# Design review: a nanobody against a Marinimicrobia BFN domain-containing protein

Target, a BFN domain-containing protein from a Marinimicrobia bacterium (possibly one domain of it): MKLVDIKKISHDPRSKGYLVTLKSFEDSHSIDILVGTKDAKQISLAKEGINLPRPSTHDLLLNIVDSFDIKIKKIIITDYKSSTYYSKIVLYNTSMGEIQVDCRPSDGMIISLKSEAPIYISENLFNILSIDDTPPYKVSQNIQVESTSSLKKLNKELGEAIIAEEYEIAARLRDEISALSKKSIKK

Starting nanobody: QVQLVESGGGSVQAGGSLRLSCAASGSLISKYSMGWYRQAPGKQRELVAAIGRFGGIRYADFVKGRFTISRDNAKNTVYLQMNSLKPEDTAVYYCKASPLVLRGPGGPDEYWGQGTQVTVSS

In silico complex, binder last:
């Protein structure tokens, strides 16, 4: 399975929806998933860490899961057929063990952003659908924005820690990335 | 790695009130389910109250509306308001933090405070 990060959300004029770009931590390859306007808004709010005064449906879902001592392991985007992406949320609790539940990728992405659960794409699907997201030409600048460079390095280290199953390190890196992102917003 | 420090314990007569506080550092409690547990001498540690990341609340049956758990994510603190205290409430009270996401092959990570003594006299 390929570990991915939700890189960006962009409007797609042709479909009048939004493309969510999922970028591999291991290489420059990515995949775009089309979502509707309502889902794109929820993904954007979750990505920016914006909490509304009343719980959304996804907040309610996570509260129910948490209230019953159910743990989230990961989200997996598993298939693409008939122009539809399929995914699963992998859950665990002591009494039942591991359970996989079908979900839409848009819901899986929102759950991942709100819970910090990792998102994967099946290896076969990623190899078939991914594109090389490397810019065709790089412009070298002598002056680099240090905070942007720090975020890129921390995200790479986070992906490496998750792949290596170094979960204490991964938790620390997520905290550092979150703190740095908040400082960037204020500046 | 979150660190938890309890305070607000002490001695009180039956029918009295105490408010316990659990101050967290090293991480934000917004990432955790928070709980209060207690342990009397010679007994196993037992749940008193829990509050989830999104506000879901659970109380042990023996609480019977006497205690109220709350969280203040802005102050990074969890509270237990204890009213109508009984001698059987005498115990060491512990704060616990538990993440929602299971990342390791073992069980979930759980973080505990050092505890605060509550003594209720007749």
């Amino acid at each position: 399975m390929k570990l991915v990060d939700i890189k960006k959300i962009s409007h797609d004029p042709r479909s009048k929806g939004y493309l969510v770009t999922l970028k591999s931590f291991e290489d420059s390859h990515s995949i775009d998933i089309l979502v509707g306007t309502k889902d794109a808004k929820q993904i954007s709010l979750a990505k920016e860490g914006i909490n509304l005064p009343r719980p959304s449906t996804h907040d309610l879902l996570l509260n129910i899961v948490d209230s019953f001592d159910i743990k989230i392991k990961k989200i997996i985007i598993t298939d693409y057929k008939s122009s539809t992406y399929y995914s699963k949320i992998v859950l665990y609790n002591t009494s039942m063990g591991e359970i996989q539940v079908d979900c839409r990728p848009s819901d899986g992405m929102i759950i991942s952003l709100k819970s910090e659960a990792p998102i994967y794409i099946s290896e076969n699907l990623f190899n078939i659908l991914s594109i090389d997201d490397t810019p065709p030409y790089k412009v070298s600048q002598n002056i680099q924005v240090e905070s942007t460079s720090s975020l890129k390095k921390l995200n790479k280290e986070l992906g490496e820690a998750i792949i290596a199953e170094e979960y204490e390190i991964a938790a620390r890196l997520r905290d550092e990335i979150s703190a740095l992102s908040k400082k960037s917003i204020k500046k | 790695q979150v660190q938890l420090v309890e305070s607000g314990g002490g001695s009180v007569q039956a029918g009295g009130s105490l408010r316990l506080s659990c101050a967290a550092s090293g991480s934000l409690i917004s990432k955790y389910s928070m709980g209060w547990y207690r342990q009397a001498p010679g007994k196993q540690r037992e749940l008193v109250a829990a509050i989830g990341r999104f506000g879901g609340i659970r109380y042990a049956d023996f609480v019977k509306g006497r205690f109220t758990i709350s969280r203040d994510n802005a102050k990074n603190t969890v509270y237990l308001q204890m009213n109508s205290l009984k001698p059987e409430d005498t115990a060491v009270y512990y704060c616990k933090a538990s993440p929602l996401v299971l990342r390791g092959p073992g069980g979930p990570d759980e973080y505990w405070g050092q505890g605060t003594q509550v003594t209720v006299s007749s």

The site spans the target's helical residues from Asp59 to Ser67, a loop leading into the Lys71–Lys73 strand, nearby Tyr92, and a helix end and loop at Lys114–Pro118. All structures and all effects on binding here are computed, not measured. Numbering is sequential along each chain and follows no antibody scheme. Each mutant is compared with the parent sequence, the best binder up to that point.

## CDR2 and the target helix

The first mutant is Gly26Asp+Gly56Thr. Binder Gly26 has no stable contact, while the Gly56 backbone hydrogen-bonds to target Asn63. With these mutations, predicted binding goes up, and this becomes the parent sequence. Thr56 hydrogen-bonds to target Asn63 and Ser67, and binder Phe54 gains packing against target Asp66. Asp26 stays out of contact, so the new hydroxyl is the likelier contributor, though neither mutation is tested alone.

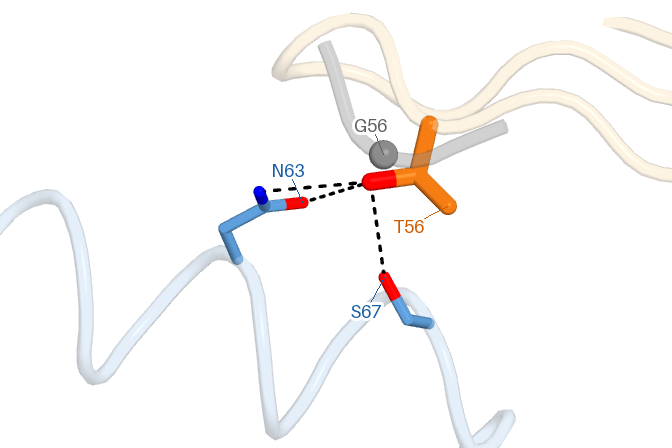
Gly56Thr beside target Asn63 and Ser67, with the old side chain gray, the new one orange and target residues blue. Each close-up shows one of several predicted models, with close polar atoms joined by dashes; the text goes by what most predictions agree on, which may be fewer bonds.

## CDR3 along the target strand and loop

Leu100Trp replaces a leucine that rests on target Asp66 and Ile72 and pairs backbones with Ile72. The computed outcome is strongly negative for binding. No reliable pose emerges; the indole may be too bulky here.

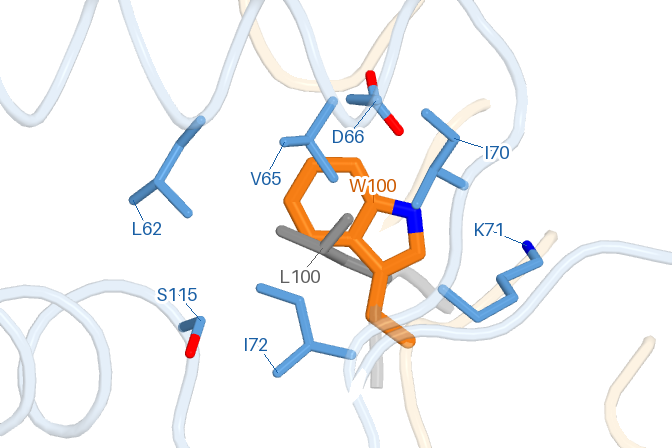
Leu100Trp overlaid on the parent pose, among target residues including Leu62, Asp66 and Ile72.

Ser98Phe removes a hydroxyl that hydrogen-bonds to target Lys71. Predicted affinity decreases sharply relative to the parent sequence. The binder cannot be placed with confidence, perhaps because the ring crowds the loop.

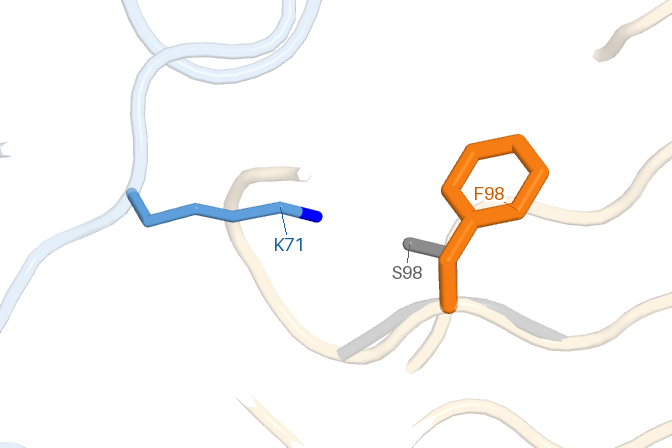
Ser98Phe overlaid on the parent pose, beside target Lys71.

Lys31Arg+Ser98Gln changes that serine along with a CDR1 lysine salt-bridged to target Glu116. This mutant is expected to be a much weaker binder, and its pose is uncertain. Since arginine keeps the charge, the longer side chain at 98 is the more plausible cause.

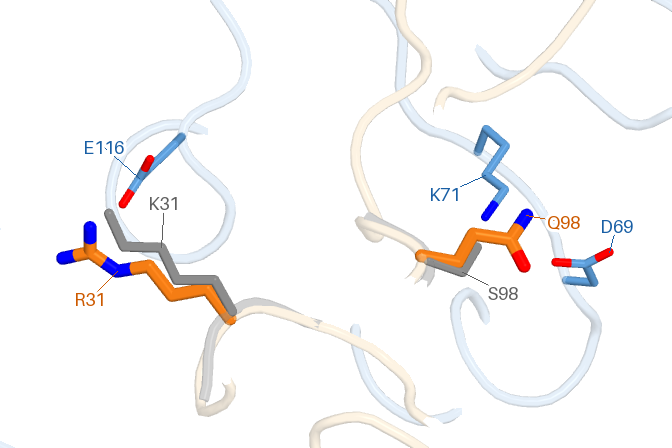
Lys31Arg+Ser98Gln overlaid on the parent pose, with target Asp69, Lys71 and Glu116.

Val101Arg alters a valine nestled against target Ser115 and Ala117. The modelled grip loosens. The pose shifts, with Arg101 lying against target Glu116 and Ala117. Binder Arg53 loses its backbone hydrogen bond to target Asp66, and Phe54 trades target Leu62 and Asp66 for Asp59. A long side chain here apparently displaces CDR2 along the helix.

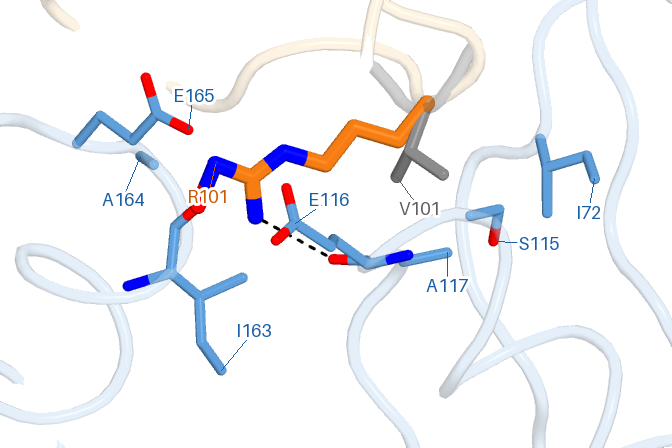
Val101Arg near target Ser115, Glu116 and Ala117, with the parent overlaid on the new pose.

Pro99Asn+Leu100Phe+Arg103Ser changes a proline whose backbone bonds to target Lys71, the leucine on target Asp66 and Ile72, and an arginine bonded to the target's Glu116 backbone. Predicted binding falls steeply, leaving no dependable pose. Lost rigidity, added bulk or the missing hydrogen bond could each contribute.

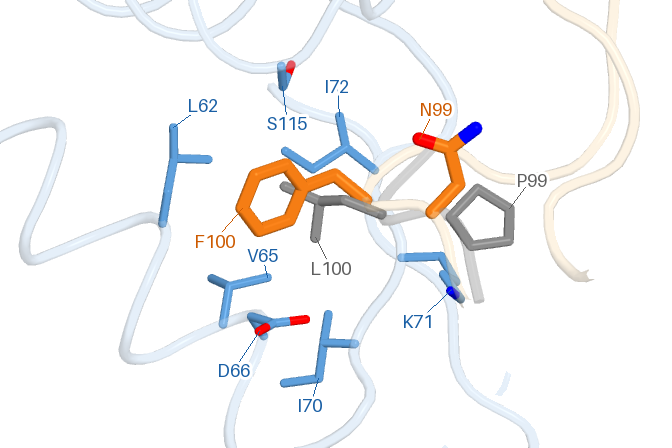
Pro99Asn and Leu100Phe among target residues including Asp66, Lys71 and Ile72.

## CDR1 at the acidic patch, CDR3 at the strand

Ser33Arg replaces a serine hydrogen-bonded to target Asp66. The computed outcome is positive for binding, and the mutation is carried forward. Arg33 lies against target Ser67 and Asp69, where its charge probably suits the acidic surroundings. Binder Ser98 loses its hydrogen bond to target Lys71, suggesting that bond is dispensable.

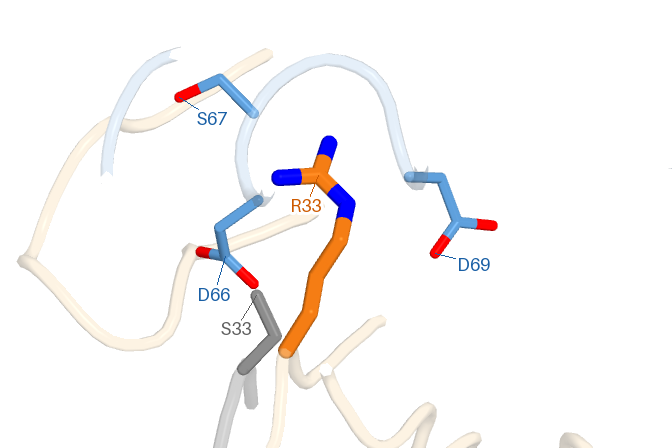
Ser33Arg with target Asp66, Ser67 and Asp69.

Leu100Trp is now made in this new parent sequence, where the leucine still contacts target Asp66 and Ile72. Predicted affinity drops greatly. Trp100 keeps the backbone pairing and touches target Leu62, Asp66 and Ser115, while binder Arg33 gains a salt bridge to target Asp69. However, position 100 no longer packs against target Ile72, nor Phe54 against target Asp66, nor Val101 against target Ser115. The ring seems to make its contacts at its neighbours' expense.

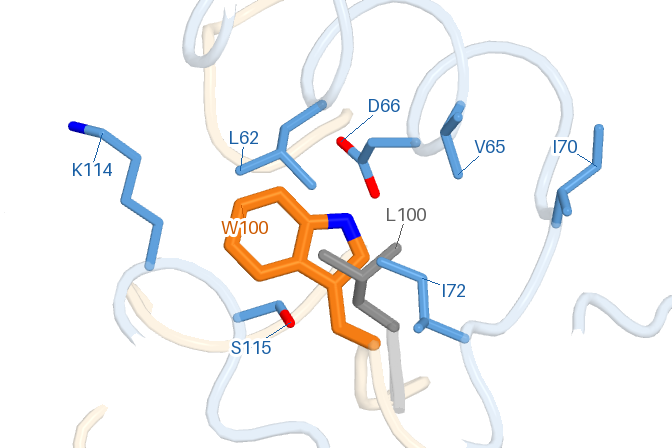
Leu100Trp among target residues including Leu62, Asp66, Ile72 and Ser115.

Leu102Val shortens a residue that lies on target Lys71 and Tyr92 and pairs backbones with Ile72. The mutant is predicted to be about as effective a binder, and the parent sequence stays. Val102 loses only the Tyr92 contact, which therefore appears to matter little.

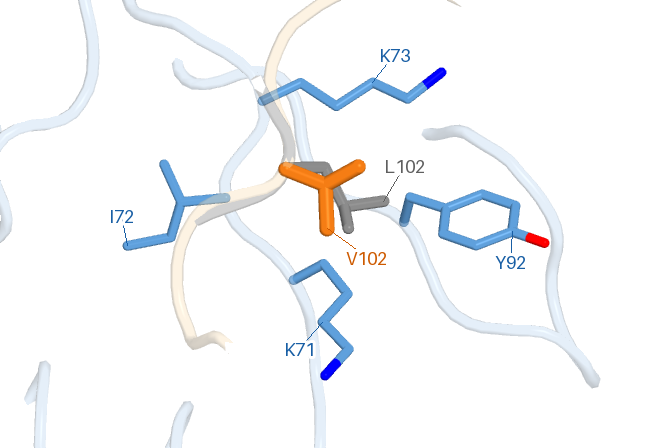
Leu102Val with target Lys71, Ile72, Lys73 and Tyr92.

Lys31Ser+Leu102Phe alters the same leucine and the lysine paired with target Glu116. The modelled grip loosens greatly, and no trustworthy pose is found. The lost charge, the larger ring or both may be responsible.

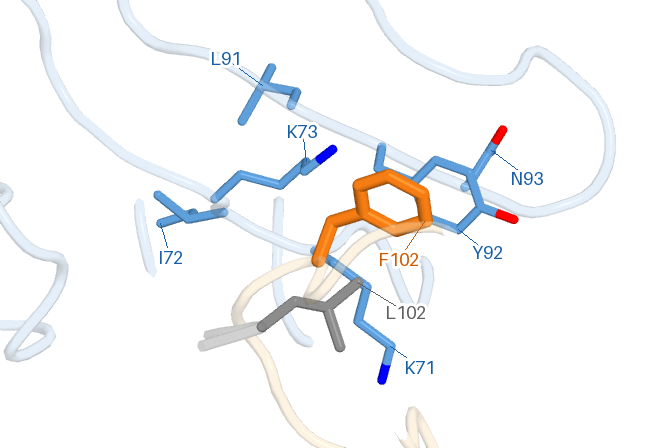
Leu102Phe overlaid on the parent pose, near target Lys71, Lys73 and Tyr92.

Arg33Ser+Leu102Ala trims the arginine on target Ser67 and Asp69 and the leucine on target Lys71 and Tyr92. Predicted binding goes down. Ser33 only grazes target Asp66, Ala102 keeps the backbone pairing and touches target Lys73, and binder Arg103 loses its bond to target Glu116. Either truncation could explain the decline.

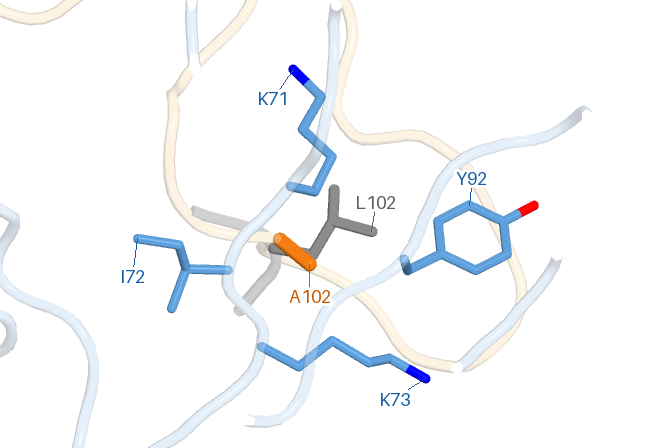
Leu102Ala with target Lys71, Ile72, Lys73 and Tyr92.

## The loops together, from the helix to Glu116

Phe54Tyr+Leu102Ala+Asp109Tyr changes the ring on target Leu62, Asn63 and Asp66, the leucine on target Lys71 and Tyr92, and an aspartate that brushes those last two. The computed outcome is strongly negative for binding. Without a credible pose, contacts cannot explain it.

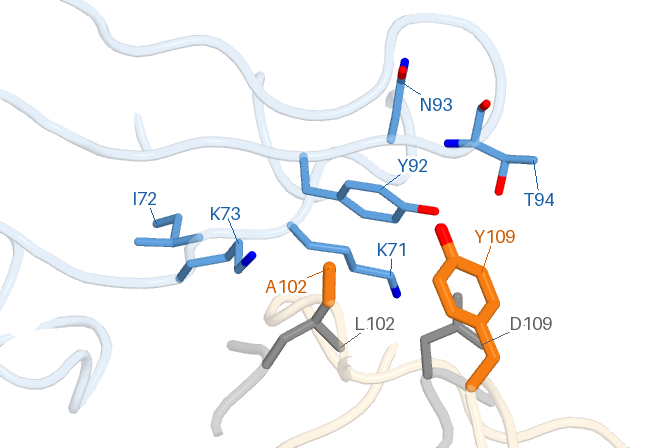
Leu102Ala and Asp109Tyr overlaid on the parent pose, near target Lys71, Lys73 and Tyr92.

In Lys31Arg+Gly52Thr+Gly104Ser, the outgoing lysine pairs with target Glu116, Gly52 skims target Asp66, and Gly104 has no lasting contact. Predicted affinity increases, and all three mutations enter the parent sequence. Arg31 keeps the salt bridge and Ser104 remains free. Thr52 hydrogen-bonds to target Asn63 and sits against Asp66 and Ser67. Binder Arg33 leaves target Ser67, gaining a bond to the Asp66 backbone and a salt bridge to Asp69, though it nears the like charge of Lys71. Thr52 plausibly fills a gap and redirects Arg33, but its effect is not isolated.

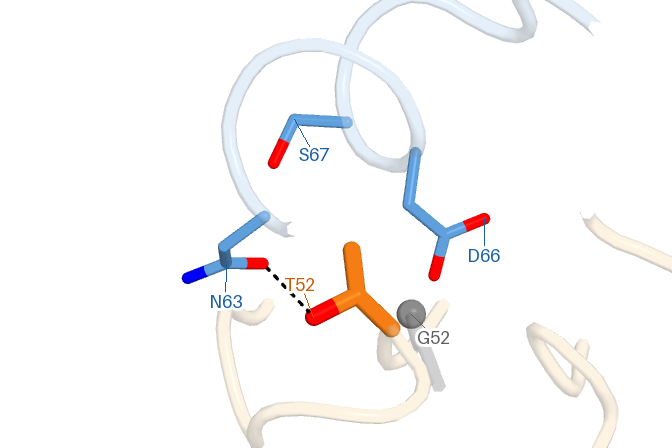
Gly52Thr with target Asn63, Asp66 and Ser67.

Ser98Thr+Leu100Asn+Pro105Ala changes a serine now scarcely touching target Lys71, the leucine on target Asp66 and Ile72, and a proline without stable contacts. This is expected to be a far weaker binder. Asn100 keeps only the backbone pairing, and binder Arg53 and Arg103 lose their hydrogen bonds. New contacts with target Glu165, Glu168 and Arg172 do not compensate. Lost hydrophobic packing at 100 is a likely, unproven, cause.

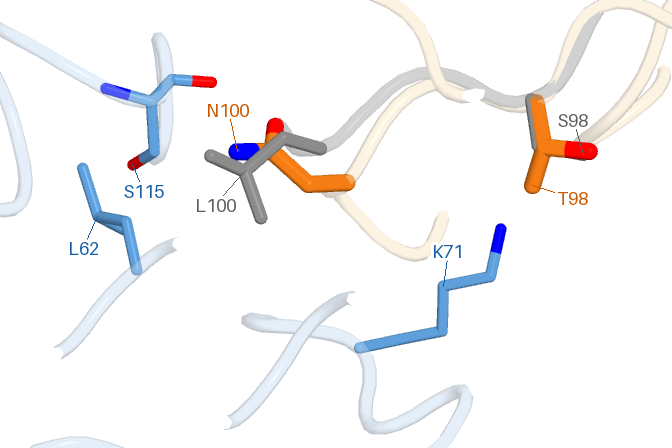
Ser98Thr and Leu100Asn near target Leu62, Lys71 and Ser115, with the parent overlaid on the new pose.

Arg31Tyr replaces the salt-bridge partner of target Glu116. The modelled grip becomes much looser. Tyr31 still hydrogen-bonds to that glutamate and leans on it, suggesting that positive charge matters more than contact alone.

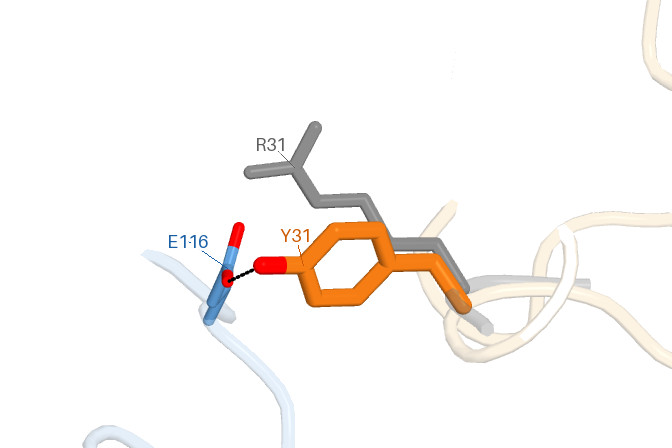
Arg31Tyr beside target Glu116.

Arg31Lys+Arg33Ser+Thr56Gly restores three starting residues. In the parent sequence, Arg31 pairs with target Glu116, Arg33 with target Asp66 and Asp69, and Thr56 bonds to target Asn63. Predicted binding falls sharply, with no well-defined pose. Lysine retains the charge at 31, so the losses at 33 and 56 are the likelier causes.

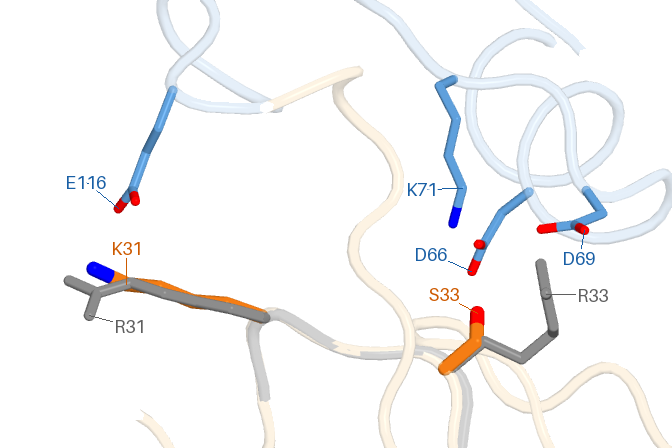
Arg31Lys and Arg33Ser overlaid on the parent pose, with target Asp66, Asp69, Lys71 and Glu116.

## The whole interface

The best design carries Gly26Asp+Lys31Arg+Ser33Arg+Gly52Thr+Gly56Thr+Gly104Ser. It has a confidently modelled interface and is predicted to bind far better than the starting nanobody.

Final sequence: QVQLVESGGGSVQAGGSLRLSCAASDSLISRYRMGWYRQAPGKQRELVAAITRFGTIRYADFVKGRFTISRDNAKNTVYLQMNSLKPEDTAVYYCKASPLVLRSPGGPDEYWGQGTQVTVSS

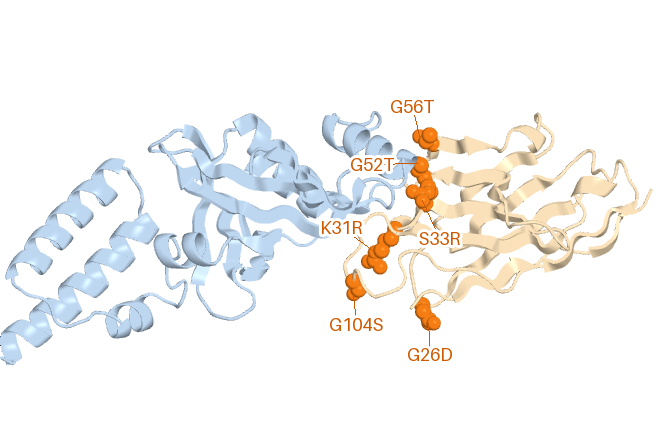
The final complex, with the target pale blue, the binder pale orange and side chains that differ from the start as orange spheres.

The predictions favor positive charge in CDR1: arginine or lysine at 31 for target Glu116, and arginine at 33 for target Asp66 and Asp69. In CDR2 they favor threonines at 52 and 56, both bonding to target Asn63, although each arrives alongside other mutations. Binder Arg53 and Phe54 complete the contact with the helix.

In CDR3, they favor backbone pairing of positions 100 and 102 with target Ile72, supported by aliphatic side chains: leucine at 100, valine at 101, and leucine or valine at 102. Binder Pro99 and Arg103 supply flanking hydrogen bonds, and position 98 fares best as serine. The predictions argue against large rings at 98 or 100, arginine at 101 and loss of charge at 31. Less certainly, because the evidence comes from combined mutations, they also disfavor a polar residue at 100 and alanine or phenylalanine at 102.